The starting design was a nanobody that lay against a helical surface of a DUF3227 domain-containing protein from the TACK group of archaea.

Target sequence: MANWGARRGFVEVLRHVFRRFLCSSLGESAGEAVLFFLERDLGRDPFEVLWDDPGAFYSALERIFGAGAKVIMNILTAGVNGECGLNMSPERFIELMRSGSVKEIQSLLRKIAESYKSKEDGTK

Starting nanobody: QVQLQESGGGLVQPGGSLRLSCAASGDISSLISIGWYRQSPGKQRELVATIYRREGGDHVYSVKGRFTISRENAKNAWYLQMNSLKPEDTGVYYCHALDNLLRSSWGQGTQVTVSS

The two are predicted to dock like this:
Amino acid sequence: MANWGARRGFVEVLRHVFRRFLCSSLGESAGEAVLFFLERDLGRDPFEVLWDDPGAFYSALERIFGAGAKVIMNILTAGVNGECGLNMSPERFIELMRSGSVKEIQSLLRKIAESYKSKEDGTK
Amino acid sequence: QVQLQESGGGLVQPGGSLRLSCAASGDISSLISIGWYRQSPGKQRELVATIYRREGGDHVYSVKGRFTISRENAKNAWYLQMNSLKPEDTGVYYCHALDNLLRSSWGQGTQVTVSS
Repeated sequence: MANWGARRGFVEVLRHVFRRFLCSSLGESAGEAVLFFLERDLGRDPFEVLWDDPGAFYSALERIFGAGAKVIMNILTAGVNGECGLNMSPERFIELMRSGSVKEIQSLLRKIAESYKSKEDGTK
Repeated sequence: QVQLQESGGGLVQPGGSLRLSCAASGDISSLISIGWYRQSPGKQRELVATIYRREGGDHVYSVKGRFTISRENAKNAWYLQMNSLKPEDTGVYYCHALDNLLRSSWGQGTQVTVSS
């Protein structure tokens, strides 16, 4: 059984990490705007949605940003690849989200959160 | 992309009001949002208010209840109404546009000074 406390810990780290990916690429104002608009559309923390229902997360990106959803996914995929040493295409990441591959997405997100925590606890 | 020009700044007494204007030209139809940001002396730019399109309608948000953002459809213009101004509101106010490819456009800024 997944612990709700462990889930909340991962979601909090993911929020921090993905915010950094967006803001470093788009600038702080645009990155914050993306997250703000996404939260208002979803009515809850976008990273809880990403964890629970990645398809809904991606659908919200398309609904709000249209063509900009792919720009966001390019940024997030590049950040994921850099953090985890992967070479995933943005198209593959989008497909995992759209297909409702929740367990695959959660496995990836857990790896990101764990990689970030390892770096925060010490110098890599 | 769009070009933005702010106007309406100036010197005002504490408790006074100002209305800032942001005029836009260029590819207006691509815009997702218009926001007002301010930069106080020695600080980073911070969001003041934003208006963005969602589900075919405009949604507004303002950090302070004293500030209200609005749009004038016929003129490609957006306004920031600032009431009950305080000395801490002093700064340069910038209009910001975000388009559907997530590109930022900024105006040159308009100075607001609140001083007794």

Residues are numbered sequentially along each chain, not by an antibody scheme. All structures were computed, and every statement about binding rests on prediction rather than measurement.

From CDR3, Leu102 nestled among the target's Leu26, Phe65, Gly68, Val71 and Ile72, while Asn100 formed a backbone-to-backbone hydrogen bond with target Gly68. In CDR1, Ile32 met target Phe65 and Ser33 met target Phe37. In CDR2, Tyr52 lay against the target's Phe37 and Arg40, hydrogen bonding to the latter, and Arg54 formed a salt bridge with target Asp41. From the framework, Tyr37 and Trp106 rested on target Ser29, and Tyr61 on target Phe36.

Each design was compared with its parent, the best design up to that point. All mutations were in the nanobody.

## Alanine at 52

Alanine in place of Tyr52 was predicted to improve binding. The small side chain kept contact with target Phe37 but gave up Arg40, including the hydrogen bond. Meanwhile, the nanobody's Leu47 gained contact with target Phe36, and its Thr50 with Phe36 and Phe37. Removing the ring may have let this face settle closer to the target's phenylalanines. This design became the parent.

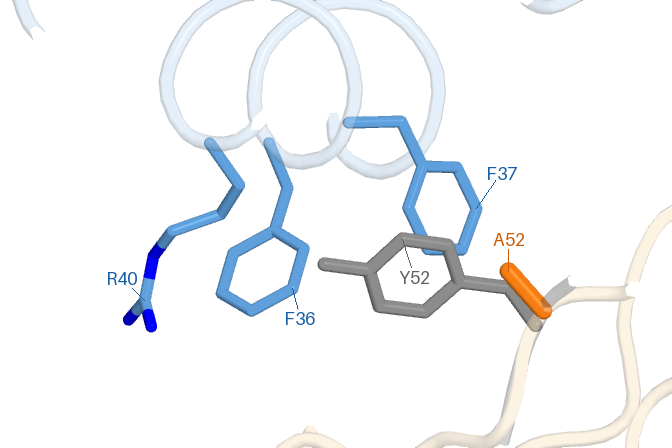
Alanine in place of Tyr52 near target Phe36, Phe37 and Arg40, with the old side chain gray, the new one orange and target residues blue. Only one of the repeated predictions is pictured each time, with dashes for its possible hydrogen bonds; the description keeps to bonds found in a majority of the models.

## Serine at 54

With serine in place of Arg54, the design was predicted to bind more weakly. The parent's arginine paired with target Asp41 and leaned on Ile64, whereas serine, short and uncharged, made no lasting contact. The parent was kept.

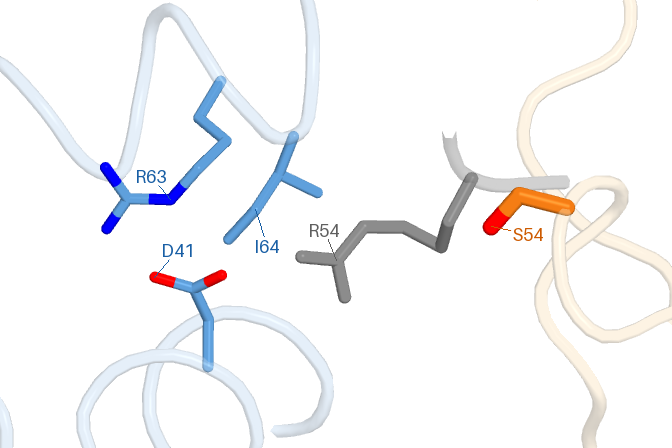
Serine in place of Arg54, with target Asp41, Arg63 and Ile64.

## Asparagine at 99

Asparagine in place of Asp99 was predicted to be tolerated, with no clear gain. Neither residue engaged the target steadily, which probably explains why removing this CDR3 charge mattered little. The parent stood.

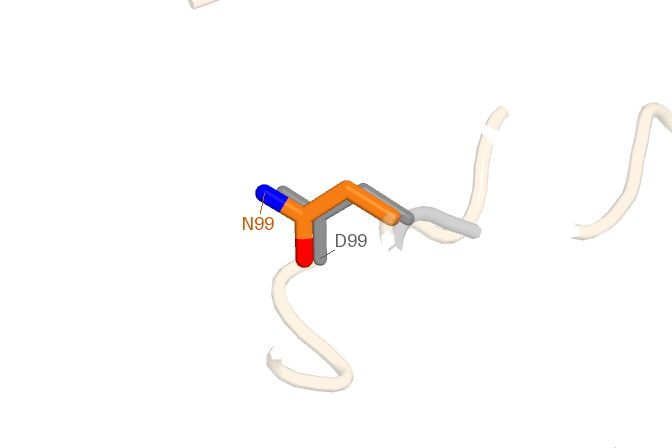
Asparagine in place of Asp99, with no target residue near enough to draw.

## Glycine at 55

Glycine in place of Glu55 left predicted binding about the same. This CDR2 position had no stable contact before or after, and the loop apparently accommodated the extra flexibility. The mutation was not adopted here.

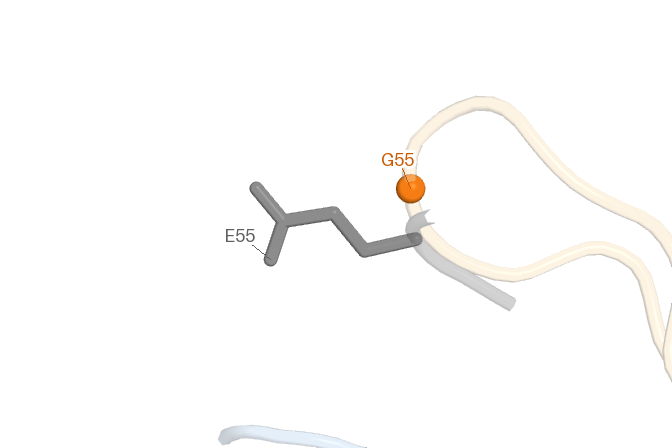
Glycine in place of Glu55, with no target residue within drawing range.

## Positions 32, 98 and 102

Valine in place of Ile32, valine in place of Leu98 and tyrosine in place of Leu102 were together predicted to impair binding severely. No reliable arrangement of the complex emerged. The valines shortened side chains that had reached target Phe65 and Ala30, respectively, and tyrosine brought a large ring and a hydroxyl to the hydrophobic site around Leu102. Any of these could have contributed, and none was kept.

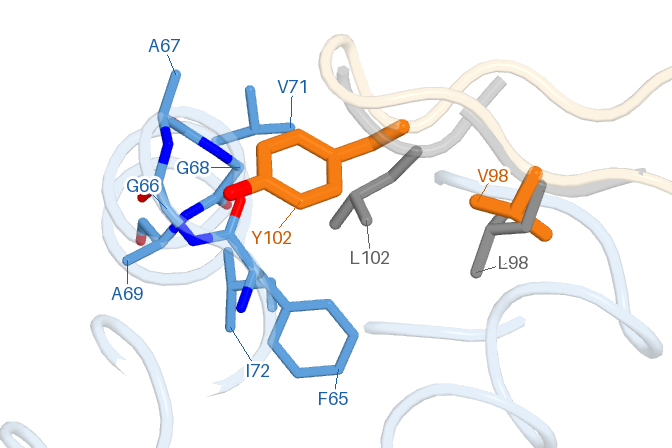
Tyrosine in place of Leu102 and valine in place of Leu98, laid onto the parent's pose near target Phe65, Gly68, Val71 and Ile72.

## Positions 50, 100 and 102

A design with glutamine in place of Thr50 and aspartate in place of both Asn100 and Leu102 was predicted to bind far more weakly. It could not be placed on the target with confidence. Burying a carboxylate where leucine had sat would be costly, although glutamine might also have crowded target Phe36 and Phe37. The hydrogen bond at 100 used the backbone, so it did not directly require asparagine. The design was set aside.

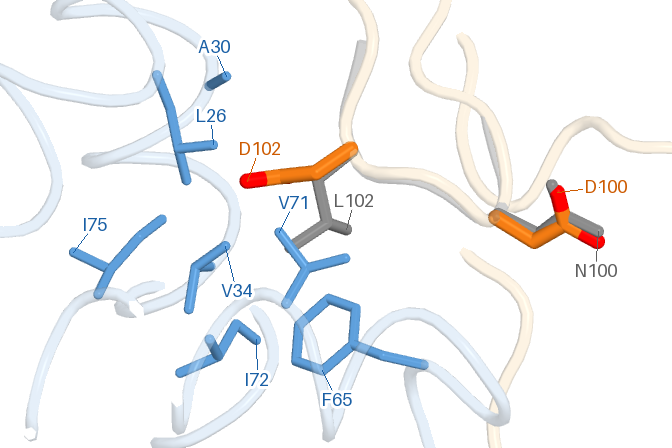
Aspartates in place of Leu102 and Asn100, superimposed on the parent's pose near target Leu26, Phe65, Val71 and Ile72.

## Glutamine at 54

Glutamine in place of Arg54 was predicted to destabilize the complex. It lost the salt bridge to target Asp41 and only grazed Ile64. As with serine, a neutral polar group seemed a poor substitute for arginine in this parent, which was retained.

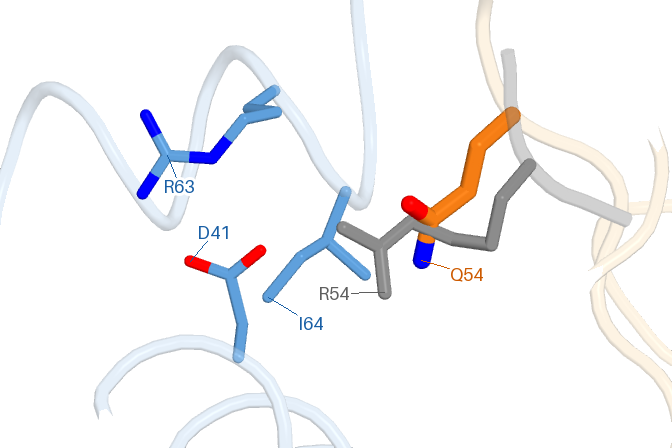
Glutamine in place of Arg54, beside target Asp41, Arg63 and Ile64.

## Asparagine at 104

Asparagine in place of Ser104 was predicted to be highly damaging. The CDR3 serine had only brushed target Leu26 and Ala30, whereas asparagine hydrogen bonded to the backbone of both and pressed against Ala30. Elsewhere, however, the nanobody's Thr50 lost target Phe36. The larger residue may have shifted the nanobody, though the contacts do not fully explain so large a loss. Serine was kept.

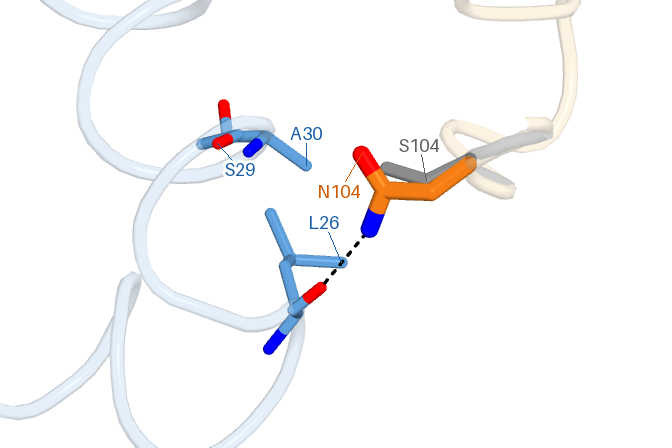
Asparagine in place of Ser104, facing target Leu26, Ser29 and Ala30.

## Positions 52, 55 and 99

Leucine in place of Ala52, glycine in place of Glu55 and asparagine in place of Asp99 were jointly predicted to stabilize the complex. Leucine kept target Phe37 and also reached Ile64. The nanobody's Arg54 now lay against target Arg63 as well as Ile64, without its salt bridge. The mutations at 55 and 99 still made no steady contact and had each been neutral alone, so leucine was the likeliest source of the gain, presumably adding hydrophobic contact without tyrosine's bulk. All three passed into the new parent.

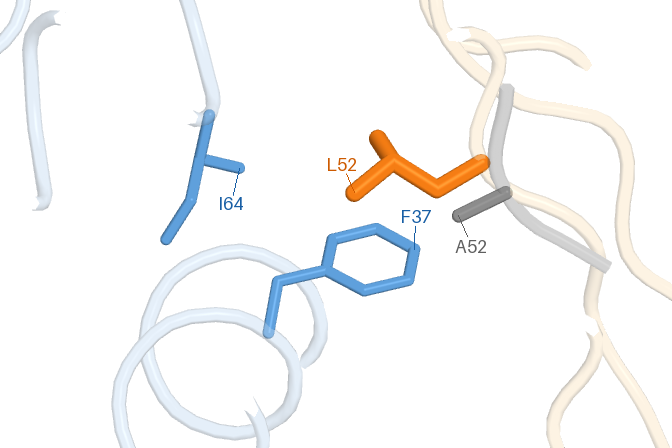
Leucine in place of Ala52, with target Phe37 and Ile64.

## Positions 52, 98 and 102

Much weaker binding was predicted for valine in place of Leu52, proline in place of Leu98 and arginine in place of Leu102. The complex had no dependable model. Valine might have fallen short of target Ile64, proline could have distorted the base of CDR3, and arginine would have carried charge into a nonpolar site. Their effects could not be separated, and the parent remained.

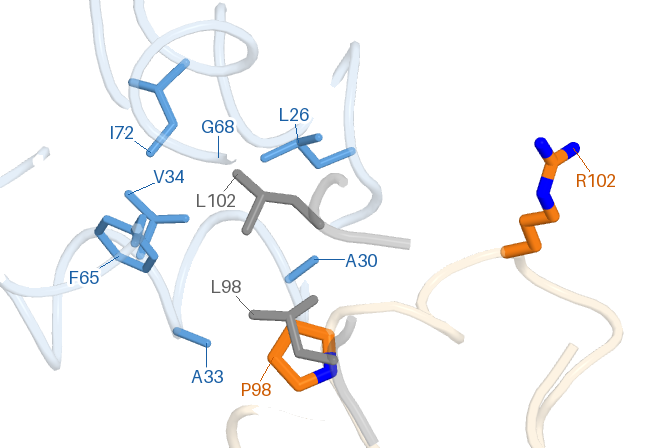
Arginine in place of Leu102 and proline in place of Leu98, overlaid on the parent's pose near target Leu26, Ala30, Phe65 and Ile72.

## Positions 50, 54 and 104

Lysine in place of Thr50, glutamate in place of Arg54 and leucine in place of Ser104 were predicted to destabilize the complex greatly. Its geometry was left uncertain. Lysine put a long, charged chain where threonine had met target Phe36 and Phe37, glutamate reversed a charge near Asp41, and leucine added bulk beside Ala30. Each was a plausible cause, and none was carried forward.

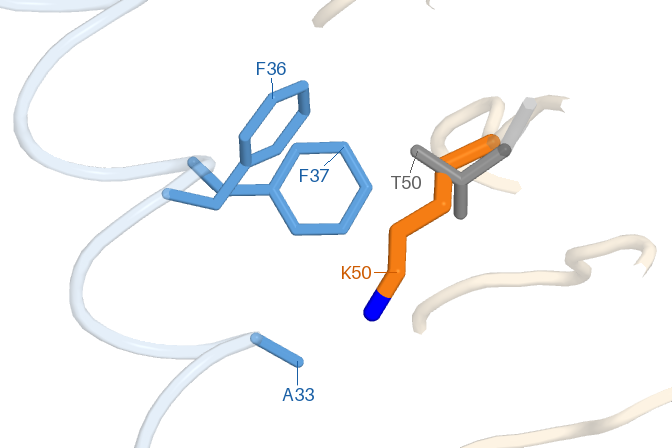
Lysine in place of Thr50, with target Ala33, Phe36 and Phe37.

## Positions 50, 52 and 102

Combining lysine in place of Thr50, isoleucine in place of Leu52 and tyrosine in place of Leu102 was predicted to impair binding sharply. No trustworthy pose was found. The design disturbed both the contacts around target Phe37 and those around Phe65, so no single mutation could be blamed. The parent was unchanged.

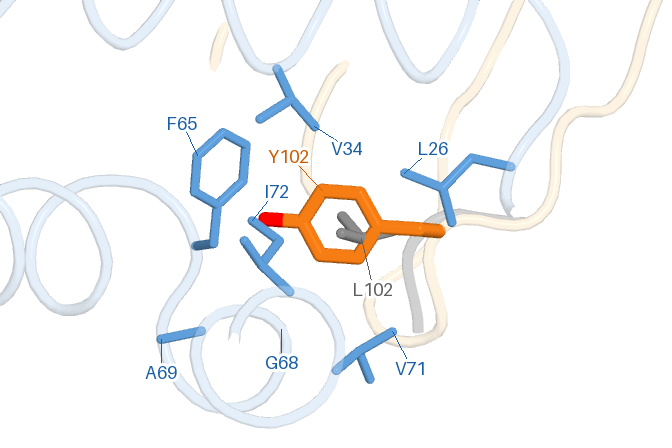
Tyrosine in place of Leu102, laid onto the parent's pose among target Leu26, Phe65, Val71 and Ile72.

## Alanine at 54

Alanine in place of Arg54 was predicted to be tolerated, without improving on the parent. It kept only glancing contact with target Arg63 and Ile64. Unlike the earlier mutations here, it removed an arginine that no longer paired with target Asp41, which may explain the milder result, although alanine's own character could also have mattered. Arginine stayed.

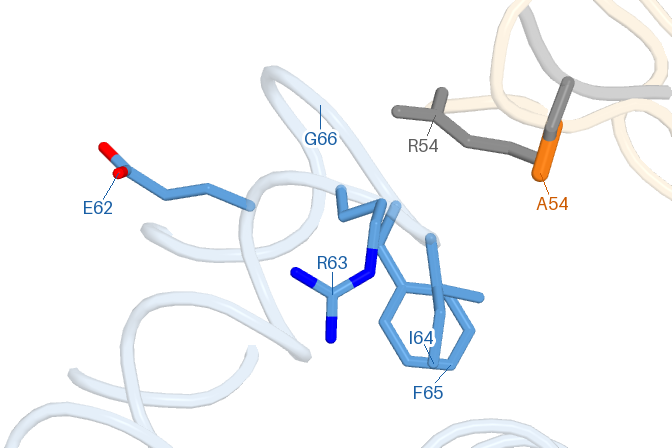
Alanine in place of Arg54, near target Arg63, Ile64 and Phe65.

## Isoleucine at 52

With isoleucine in place of Leu52, the design was predicted to bind far more weakly. Contact with target Phe37 survived, but that with Ile64 disappeared, and the nanobody's Leu98 lost target Ala30. Lost reach alone seemed insufficient, since alanine had not met Ile64 either. Isoleucine branches closer to the backbone than leucine, which may have altered how the nanobody sat. Leucine was retained.

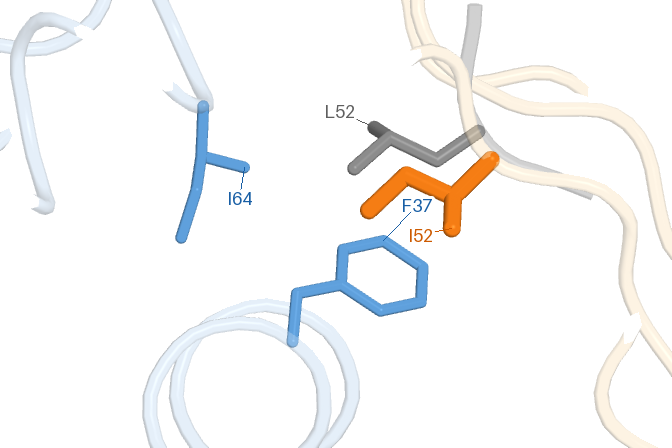
Isoleucine in place of Leu52, with target Phe37 and Ile64.

## Positions 52, 54 and 102

Serine in place of Leu52, alanine in place of Arg54 and tryptophan in place of Leu102 were together predicted to be very damaging. No convincing binding mode remained. Alanine had been tolerated alone, so suspicion fell on serine, too small and polar to span target Phe37 and Ile64, and on tryptophan, possibly too large for its site. The design was dropped.

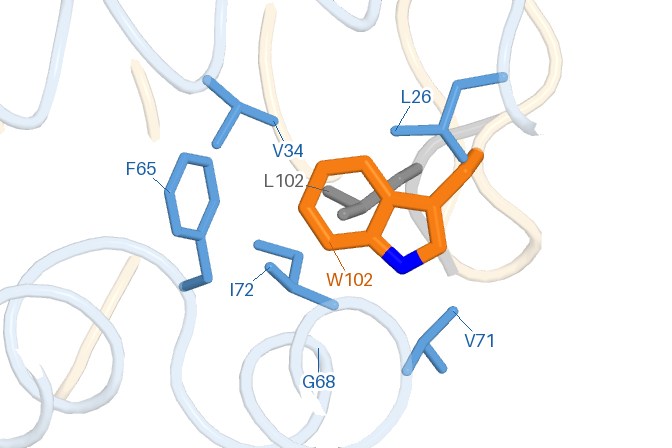
Tryptophan in place of Leu102, among target Leu26, Phe65, Val71 and Ile72.

## Positions 52, 102 and 104

A design carrying glutamate in place of Leu52, tryptophan in place of Leu102 and asparagine in place of Ser104 was predicted to bind much more weakly. Its placement was again uncertain. The asparagine had been harmful alone in an earlier parent, and charge beside target Phe37 or extra bulk at 102 may have compounded the loss. The parent was kept.

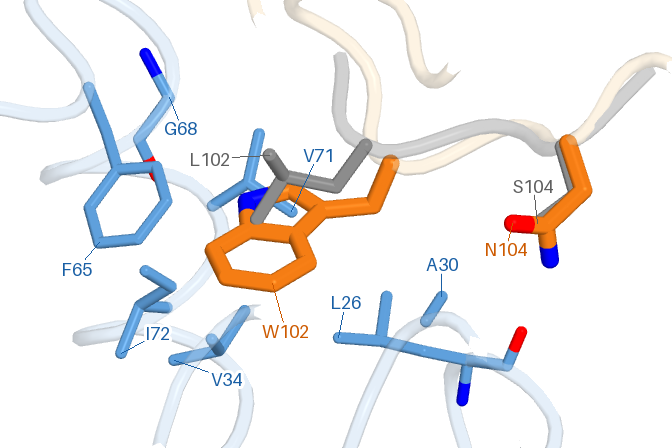
Tryptophan in place of Leu102 and asparagine in place of Ser104, superimposed on the parent's pose near target Leu26, Ala30, Phe65 and Ile72.

## What the predictions favored

The best design differed from the start by leucine in place of Tyr52, glycine in place of Glu55 and asparagine in place of Asp99. It had a confidently modelled interface and was predicted to bind far more tightly than the starting nanobody.

Final nanobody: QVQLQESGGGLVQPGGSLRLSCAASGDISSLISIGWYRQSPGKQRELVATILRRGGGDHVYSVKGRFTISRENAKNAWYLQMNSLKPEDTGVYYCHALNNLLRSSWGQGTQVTVSS

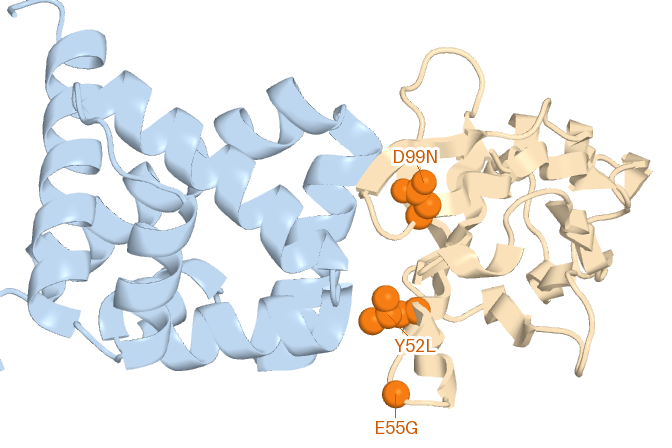
The final complex, with the target pale blue, the nanobody pale orange and side chains that differ from the start as orange spheres.

The predictions favored close, mostly nonpolar contact with two parts of the target. Around its Phe36, Phe37 and Ile64, the nanobody presented Leu47, Thr50, Leu52, Tyr61 and Val63. Leucine appeared best at 52, alanine was preferable to tyrosine, and isoleucine was strongly disfavored. Around the target's Leu26, Phe65, Gly68, Val71 and Ile72, Leu102 was central, flanked by Ile32 and the backbone of Asn100, with Leu98 nearby on target Ala30. Every design with a charged or aromatic residue at 102, or a longer polar one at 50, fared far worse, though always alongside other mutations.

At the edges, the predictions favored a small serine at 104 and arginine at 54, where alanine was also tolerated once Leu52 was present. Positions 55 and 99 accepted the mutations tried. The changes to avoid appeared to be charge or excess bulk in the hydrophobic sites, and hydrogen bonds gained at the expense of a close fit.